Engineer: The binder covers a surface of a bacterial plasmid stabilization protein made of strands, neighbouring helices and the C-terminal tail.

The target is: MILKNVGSVPQTPIYLPEARNAVKKLPPAIKPSVKHGIERFINHPFDGKELVDELSSFRSIAIGKYRIIYMIIEKQRLIEIYFIGHRRDVYMSFKELLEKINKSPF

The starting design, an 87-residue helical minibinder, is: EKKEFKALAEESEGMSPEELEALIKAAEKDLDKRYSELAKEVEEARKKAKEDDDDALFGFVEDAEILRLLKNLIRILKKQKAEKEAQ

Co-folded model of the target and the binder:
Amino acid sequence: MILKNVGSVPQTPIYLPEARNAVKKLPPAIKPSVKHGIERFINHPFDGKELVDELSSFRSIAIGKYRIIYMIIEKQRLIEIYFIGHRRDVYMSFKELLEKINKSPF
Amino acid sequence: EKKEFKALAEESEGMSPEELEALIKAAEKDLDKRYSELAKEVEEARKKAKEDDDDALFGFVEDAEILRLLKNLIRILKKQKAEKEAQ
Repeated sequence: MILKNVGSVPQTPIYLPEARNAVKKLPPAIKPSVKHGIERFINHPFDGKELVDELSSFRSIAIGKYRIIYMIIEKQRLIEIYFIGHRRDVYMSFKELLEKINKSPF
Repeated sequence: EKKEFKALAEESEGMSPEELEALIKAAEKDLDKRYSELAKEVEEARKKAKEDDDDALFGFVEDAEILRLLKNLIRILKKQKAEKEAQ
């Protein structure tokens, strides 16, 4: 039996720099819907799709044409939001970011 | 808050698996503390949010990059420990 406290304690979202910058570049007409979608998803963070291969530590959720790449930090009830982008290129762009970070981690 | 993590990662190349484990544990404790501190900052920012302020609506905080830097350090240390244990 799984004890679930679904929706009783929402996770706190923390935006890493690339995700913050991506939000700031969103079209103004889209920002409210993205914000609303994030507020809903933090109540159900495990509903996101688990990614594979080099991205296997991450999950993604869809808000319209956009995708949010994040990691769940269960101990502190946090969601680390790593990247936000259009579905067409979000995964490739994030892979490129991770390669850059791996080559220059500091 | 400086980028001493790079220097520490370089120093760690000469450490034993036991020394690396101790360093990993200390870094993990530091990460937990920083998560707790930043979570409080996010909640405070979101409480004060106005609907017409994009940054406040999302609850951005300035030093979230430190989380990535510290996680990178931990990842590097764990890799070194595993490599030394495999030898």

Analyst: Its second helix lies along the target's strands, its third meets the helices, and its first and fourth enclose the target's last residue, Phe106. All structures and outcomes here are computed predictions, with no experimental confirmation.

Engineer: What does F5L+Y35D+E62Q do to the binder?

Analyst: It ranks worse, so the start remains the working design. Tyr35 in helix 2 rests against target Ile73, Gln76 and Leu78 and hydrogen-bonds to Glu80. Aspartate loses Ile73 and the bond, and probably repels Glu80. Binder Leu5 still meets target Phe106, and position 62 stays peripheral.

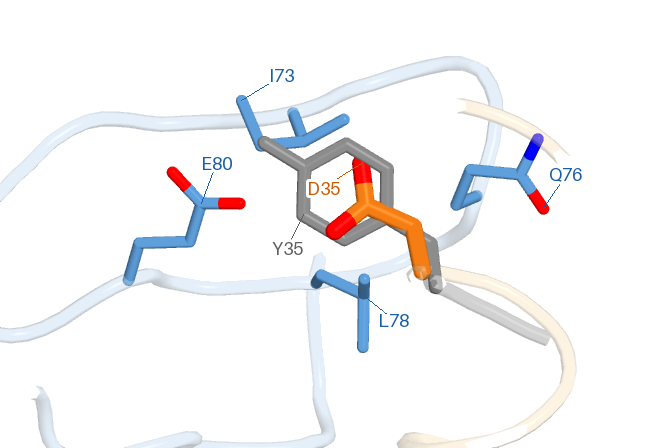
Y35D beside target Ile73, Gln76, Leu78 and Glu80, with the old side chain gray, the new one orange and target residues blue. In every panel, a dashed line is a polar contact in that particular model; the text follows the consensus of the predictions, so the two can differ.

Engineer: How about L38R+L67F+R68Q, in helices 2 and 4?

Analyst: That combination is predicted to be harmful. Gln68 gives up the salt bridge to target Glu18, while Phe67 keeps target Ile14 but loses Leu16. Binder position 38 only grazes the target either way. No single change can be blamed.

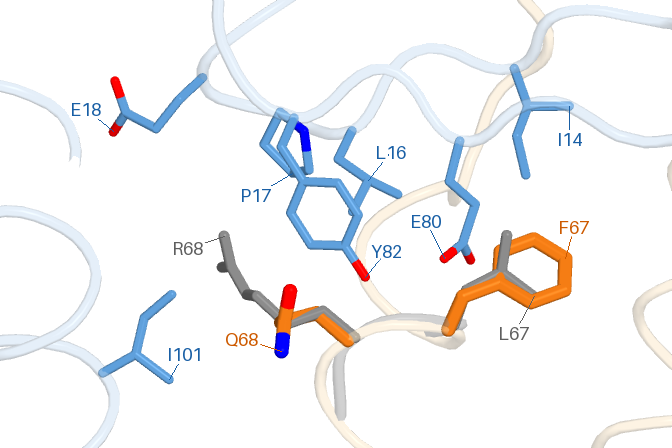
R68Q and L67F near target Ile14, Leu16, Glu18 and Ile101.

Engineer: And Y35R+L57Y?

Analyst: This ranks better and becomes the working design. Arg35 keeps the packing against target Ile73, Gln76 and Leu78 and forms a salt bridge with Glu80. In helix 3, Tyr57 retains target Lys35 and adds a hydrogen bond to Glu39, while binder Asp54 now pairs with that lysine. Both changes give an acidic target residue a suitable partner, so either could help.

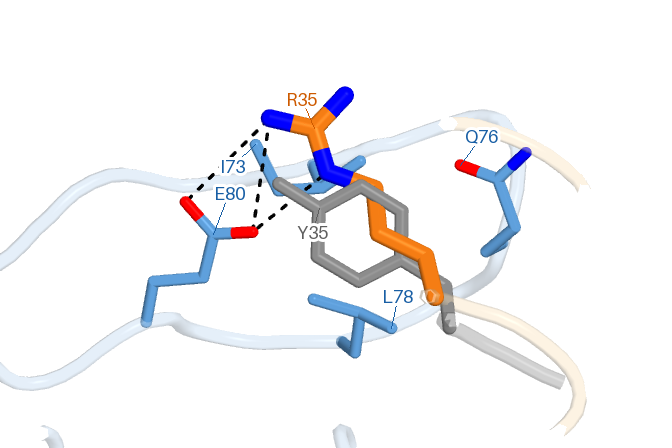
Y35R among target Ile73, Gln76, Leu78 and Glu80.

Engineer: From there, what about E43R+R46L in helix 2?

Analyst: The ranking is about the same, and neither change is kept. Arg43 hydrogen-bonds to target Thr12 as glutamate does, plausibly because a hydroxyl can both donate and accept. Leu46 loses the arginine's contact with target Pro13.

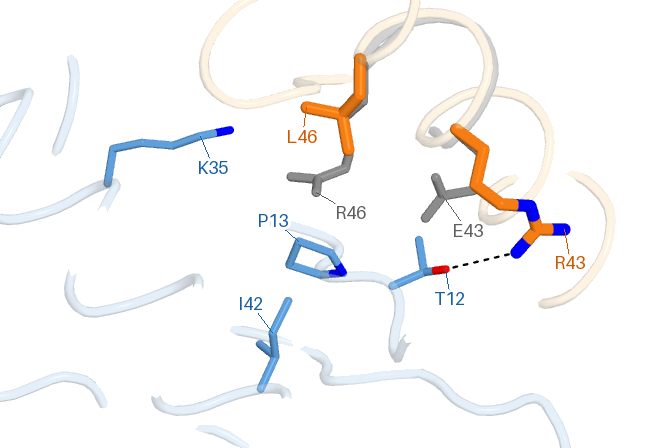
E43R and R46L with target Thr12, Pro13 and Lys35.

Engineer: What happens with S36A+K71R?

Analyst: It is predicted to be harmless, but is not adopted. Binder Lys71 forms a salt bridge with target Glu80 and a hydrogen bond with Tyr82. Arginine trades both for packing against target Met71, which may compensate. Position 36 hardly reaches the target with either side chain.

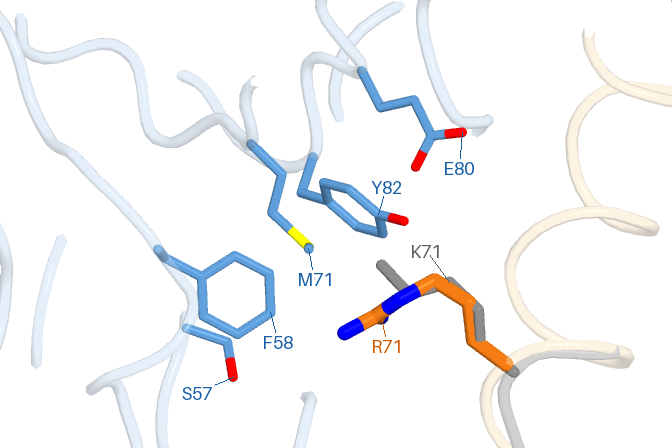
K71R near target Met71, Glu80 and Tyr82.

Engineer: And L67I+R68V, side by side in helix 4?

Analyst: It ranks about level, leaving the working design in place. Ile67 exchanges target Ile14 and Glu80 for Leu16, and Val68 also settles against Leu16, giving up Glu18 and Ile101. The Glu18 salt bridge seems dispensable here, perhaps offset by hydrophobic packing.

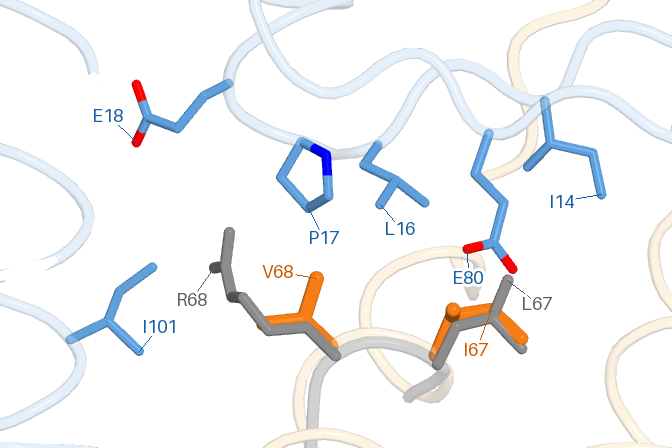
R68V and L67I around target Ile14, Leu16 and Glu18.

Engineer: How does K6V+R75L fare?

Analyst: There is little difference, so it is set aside. Val6 in helix 1 touches target Phe106 just as lysine does. Leu75 in helix 4 loses the hydrogen bond to target Asn102, which suggests that bond contributes little.

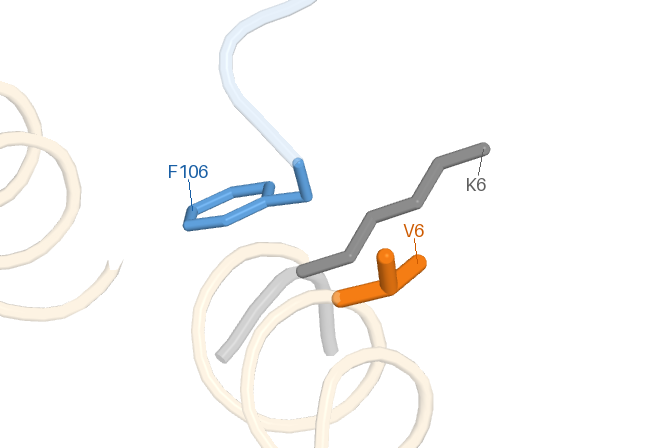
K6V beside target Phe106.

Engineer: What about F5W+D32N?

Analyst: The pair is predicted to be harmless and is not carried forward. Trp5 preserves aromatic packing with target Phe106. In helix 2, neutral Asn32 loses the salt bridge to target Lys75, but its backbone and binder Ser36 both hydrogen-bond to target Gln76, possibly making up for it.

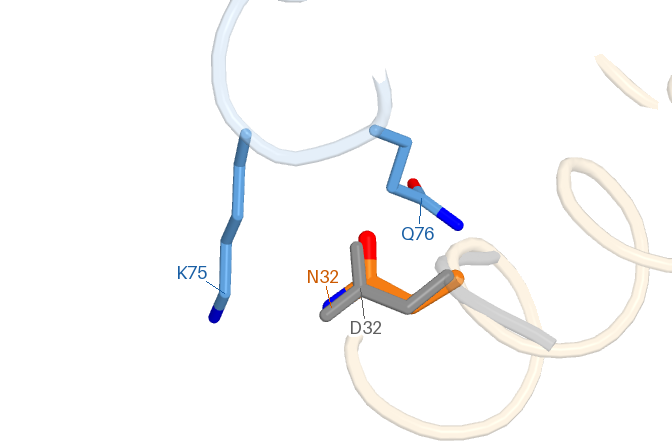
D32N with target Lys75 and Gln76.

Engineer: And R46E+D54G?

Analyst: This variant ranks worse. Glu46 no longer reaches target Pro13, and Gly54 has no side chain to pair with target Lys35. Glycine may also loosen helix 3. Since the Leu46 variant loses Pro13 without penalty, that contact alone is an unlikely explanation.

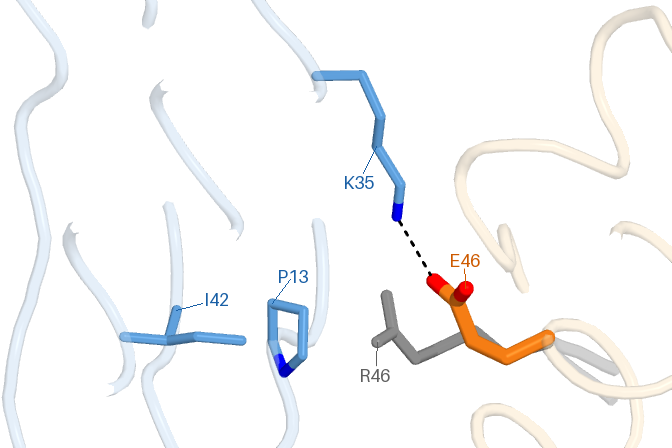
R46E near target Pro13, Lys35 and Ile42.

Engineer: What comes of L38G+Y57L+E65P?

Analyst: It ranks far worse. Returning to Leu57 removes the packing and hydrogen bond with target Glu39. Gly38 still grazes target Ile14 and Pro65 still meets target Pro17, but glycine and proline both tend to destabilize helices, so some damage may lie in the binder's own fold.

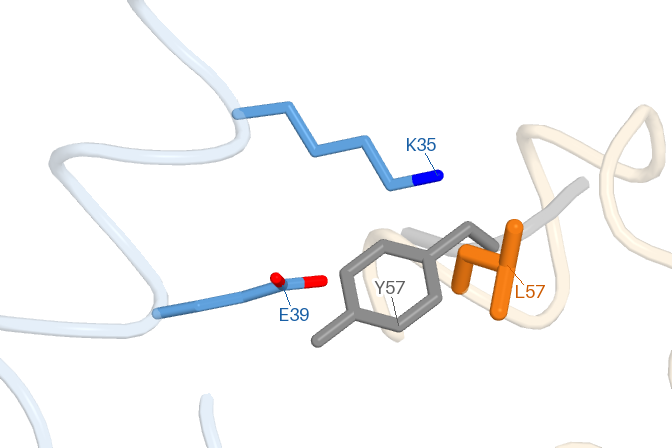
Y57L beside target Lys35 and Glu39.

Engineer: How about L67Y+K71V+L73Y, all in helix 4?

Analyst: Together they are predicted to be very harmful. Tyr67 gains a hydrogen bond to target Glu80, but Val71 loses the polar links to Glu80 and Tyr82 without the replacement packing that arginine finds. Tyr73 stays on target Phe106. Helix 2 also loses packing against target Thr12, perhaps because the larger rings crowd the fit.

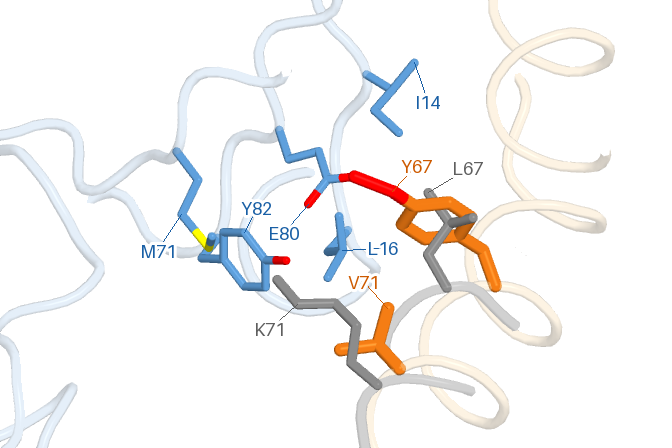
L67Y and K71V with target Ile14, Leu16, Glu80 and Tyr82.

Engineer: And V42Q+L67N?

Analyst: That ranks far worse too. Gln42 moves from target Thr12 to Ile14 and Tyr15, hydrogen-bonding to the latter's backbone, while Asn67 loses the leucine's contacts with target Ile14 and Glu80. Polar amides probably suit this largely hydrophobic patch poorly, even with a new bond.

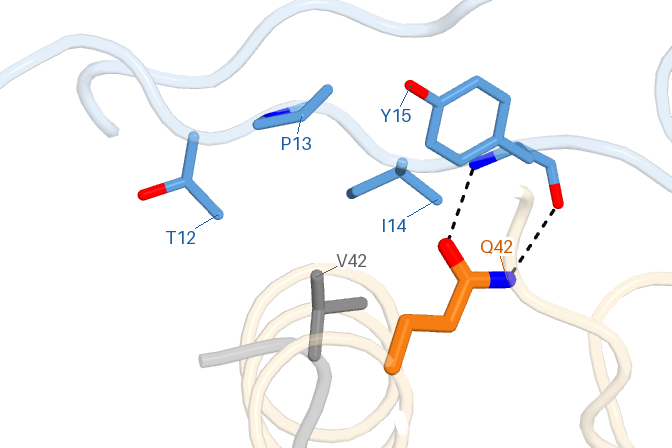
V42Q along target Thr12, Pro13, Ile14 and Tyr15.

Engineer: What about Y57R+F58M+F60R, in helix 3 and the following loop?

Analyst: The variant ranks far worse. It cannot be placed reliably on the target, so its contacts are unknown. In the working design, Tyr57 meets target Lys35 and Glu39, and both phenylalanines cover target Tyr15 and Val23. Removing all three rings plausibly removes an anchor.

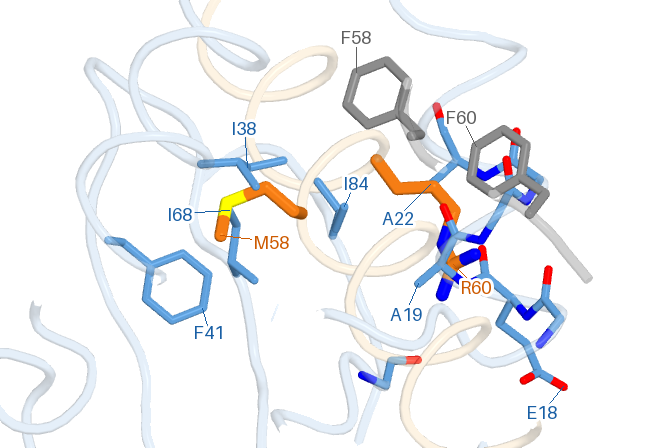
F58M and F60R, with the variant laid onto the earlier design's pose, near target Pro17, Glu18 and Arg20.

Engineer: How does F5A+R46D+F60L do?

Analyst: It is predicted to be very harmful, and the binder shifts position. Ala5 loses target Phe106, Asp46 loses target Pro13, and Leu60 leaves the patch around target Tyr15 and Val23. Shortening side chains at three separate sites may leave too little to hold the arrangement.

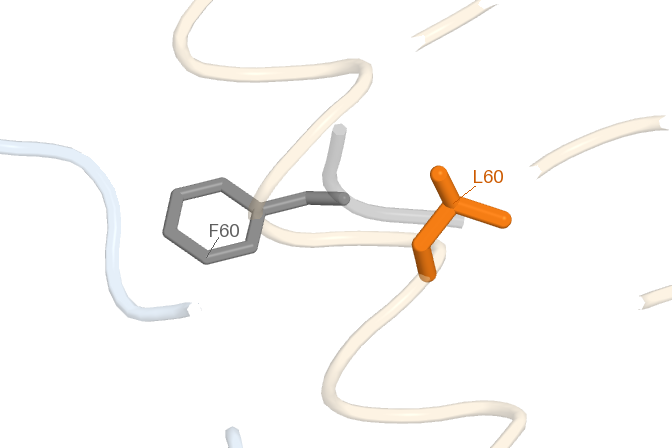
F60L, with the old binder laid onto the new pose and no target residue near enough to draw.

Engineer: And K6Y+V42L+D54S?

Analyst: It ranks worse. Tyr6 adds a hydrogen bond to the backbone of target Phe106, but Ser54 loses the salt bridge to target Lys35. Leu42 stays on target Thr12 while binder Ala39 and Glu43 come off it, as though the extra bulk holds them away.

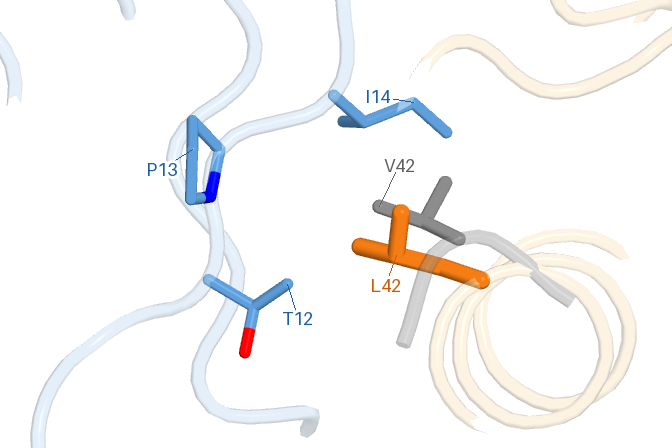
V42L beside target Thr12, Pro13 and Ile14.

Engineer: What does K47A+D54E+V61E give?

Analyst: It is predicted to be helpful and becomes the working design. The longer Glu54 switches from target Lys35 to salt bridges with Arg20 and Lys31. In helix 4, Glu61 lies against target Pro17 and Arg20, where valine only brushes the arginine. Binder Asp55 and the Phe58 backbone also engage Arg20, although Tyr57 and Phe60 lose packing. Position 47 makes no steady contact before or after. Matching this basic patch with acids is a plausible reason for the gain.

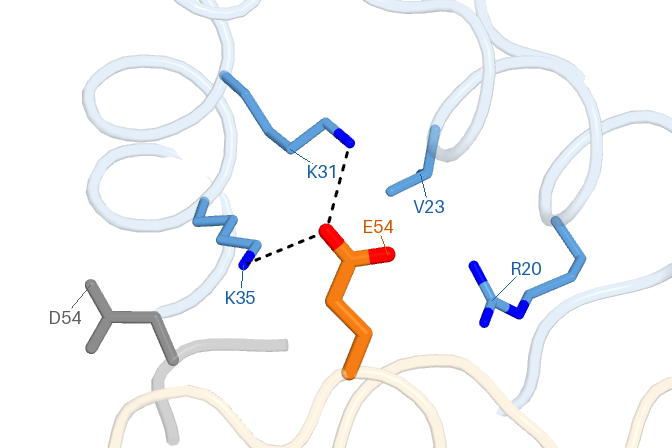
D54E, with the old binder laid onto the new pose, near target Arg20, Val23, Lys31 and Lys35.

Engineer: On that design, what about F5Q+F60V?

Analyst: It ranks far worse, with no dependable placement on the target. Glutamine removes the ring that meets target Phe106. Binder Phe60 now only skims target Tyr15, so any cost of valine may involve the shape of the binder's loop.

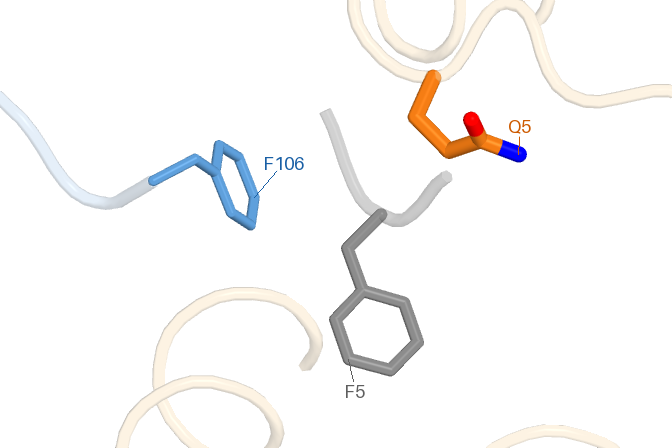
F5Q beside target Phe106, with the variant laid onto the earlier design's pose.

Engineer: And A39P+F60L?

Analyst: The prediction is that it does great harm. Pro39 keeps alanine's contacts with target Thr12 and Leu78, and Leu60 remains marginal, so their own contacts explain little. Proline may distort helix 2, which would fit binder Glu43 losing its hold on target Thr12.

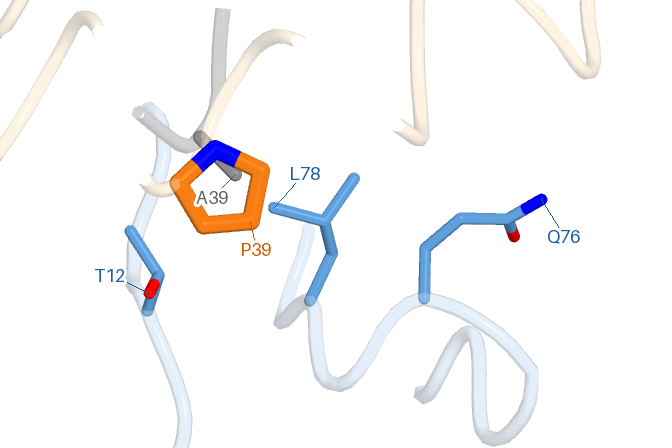
A39P with target Thr12, Gln76 and Leu78.

Engineer: How about F58H+R68Y?

Analyst: This one ranks far worse. Binder Phe58 sits among target Tyr15, Arg20, Val23 and Lys35, whereas the smaller, more polar histidine scarcely reaches Arg20. Tyr68 exchanges the salt bridge with target Glu18 for packing against Tyr82. The Val68 variant tolerates losing that bridge, so I suspect His58, though the tyrosine's bulk could contribute.

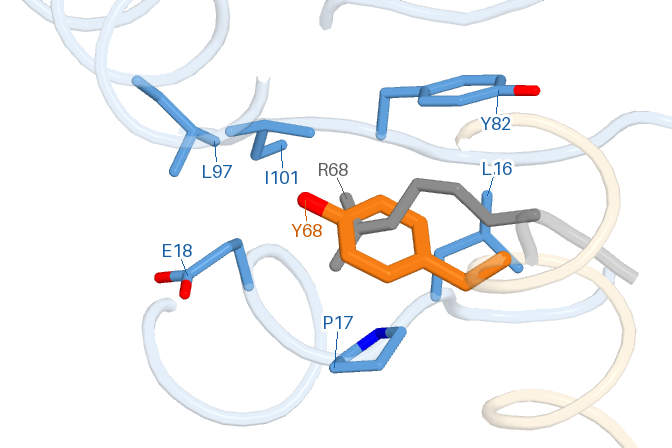
R68Y among target Leu16, Glu18, Tyr82 and Ile101.

Engineer: Which design comes out best overall?

Analyst: The one carrying Y35R+K47A+D54E+L57Y+V61E. It ranks far better than the start, and its interface is predicted with confidence.

Its sequence is: EKKEFKALAEESEGMSPEELEALIKAAEKDLDKRRSELAKEVEEARAKAKEDDEDAYFGFEEDAEILRLLKNLIRILKKQKAEKEAQ

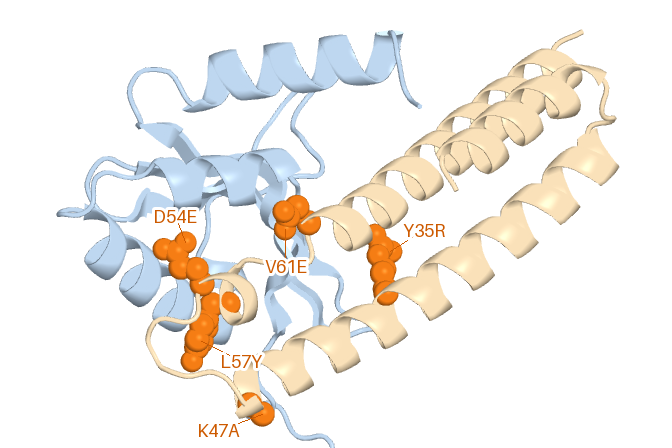
The whole final complex, with the target pale blue, the binder pale orange and side chains that differ from the start as orange spheres.

Engineer: So what does this target want from a binder?

Analyst: The predictions favor hydrophobic anchors flanked by matched charges, though every variant combines changes, so individual roles are inferred. Binder Phe58 covers target Tyr15 and Val23, and an aromatic residue at position 5 joins Leu69, Leu73 and Ile76 around target Phe106. Along the strands, the favored binder residues are compact and nonpolar: Ala39, Val42, and leucine or isoleucine at 67.

For charge, they favor binder Arg35 facing target Glu80, a long basic side chain at 71, and acids at 54, 55 and 61 near target Arg20 and Lys31. Binder Tyr57 arrives with an improvement but has no steady contact in the final complex. Phe60 also ends up marginal, yet every variant replacing it ranks far worse.

The predictions argue against an acid at binder position 35 or 46, polar amides at 42 and 67 together, large rings at 67, glycine or proline within the helices, and stripping the phenylalanines at 5, 58 and 60 for smaller or more polar residues.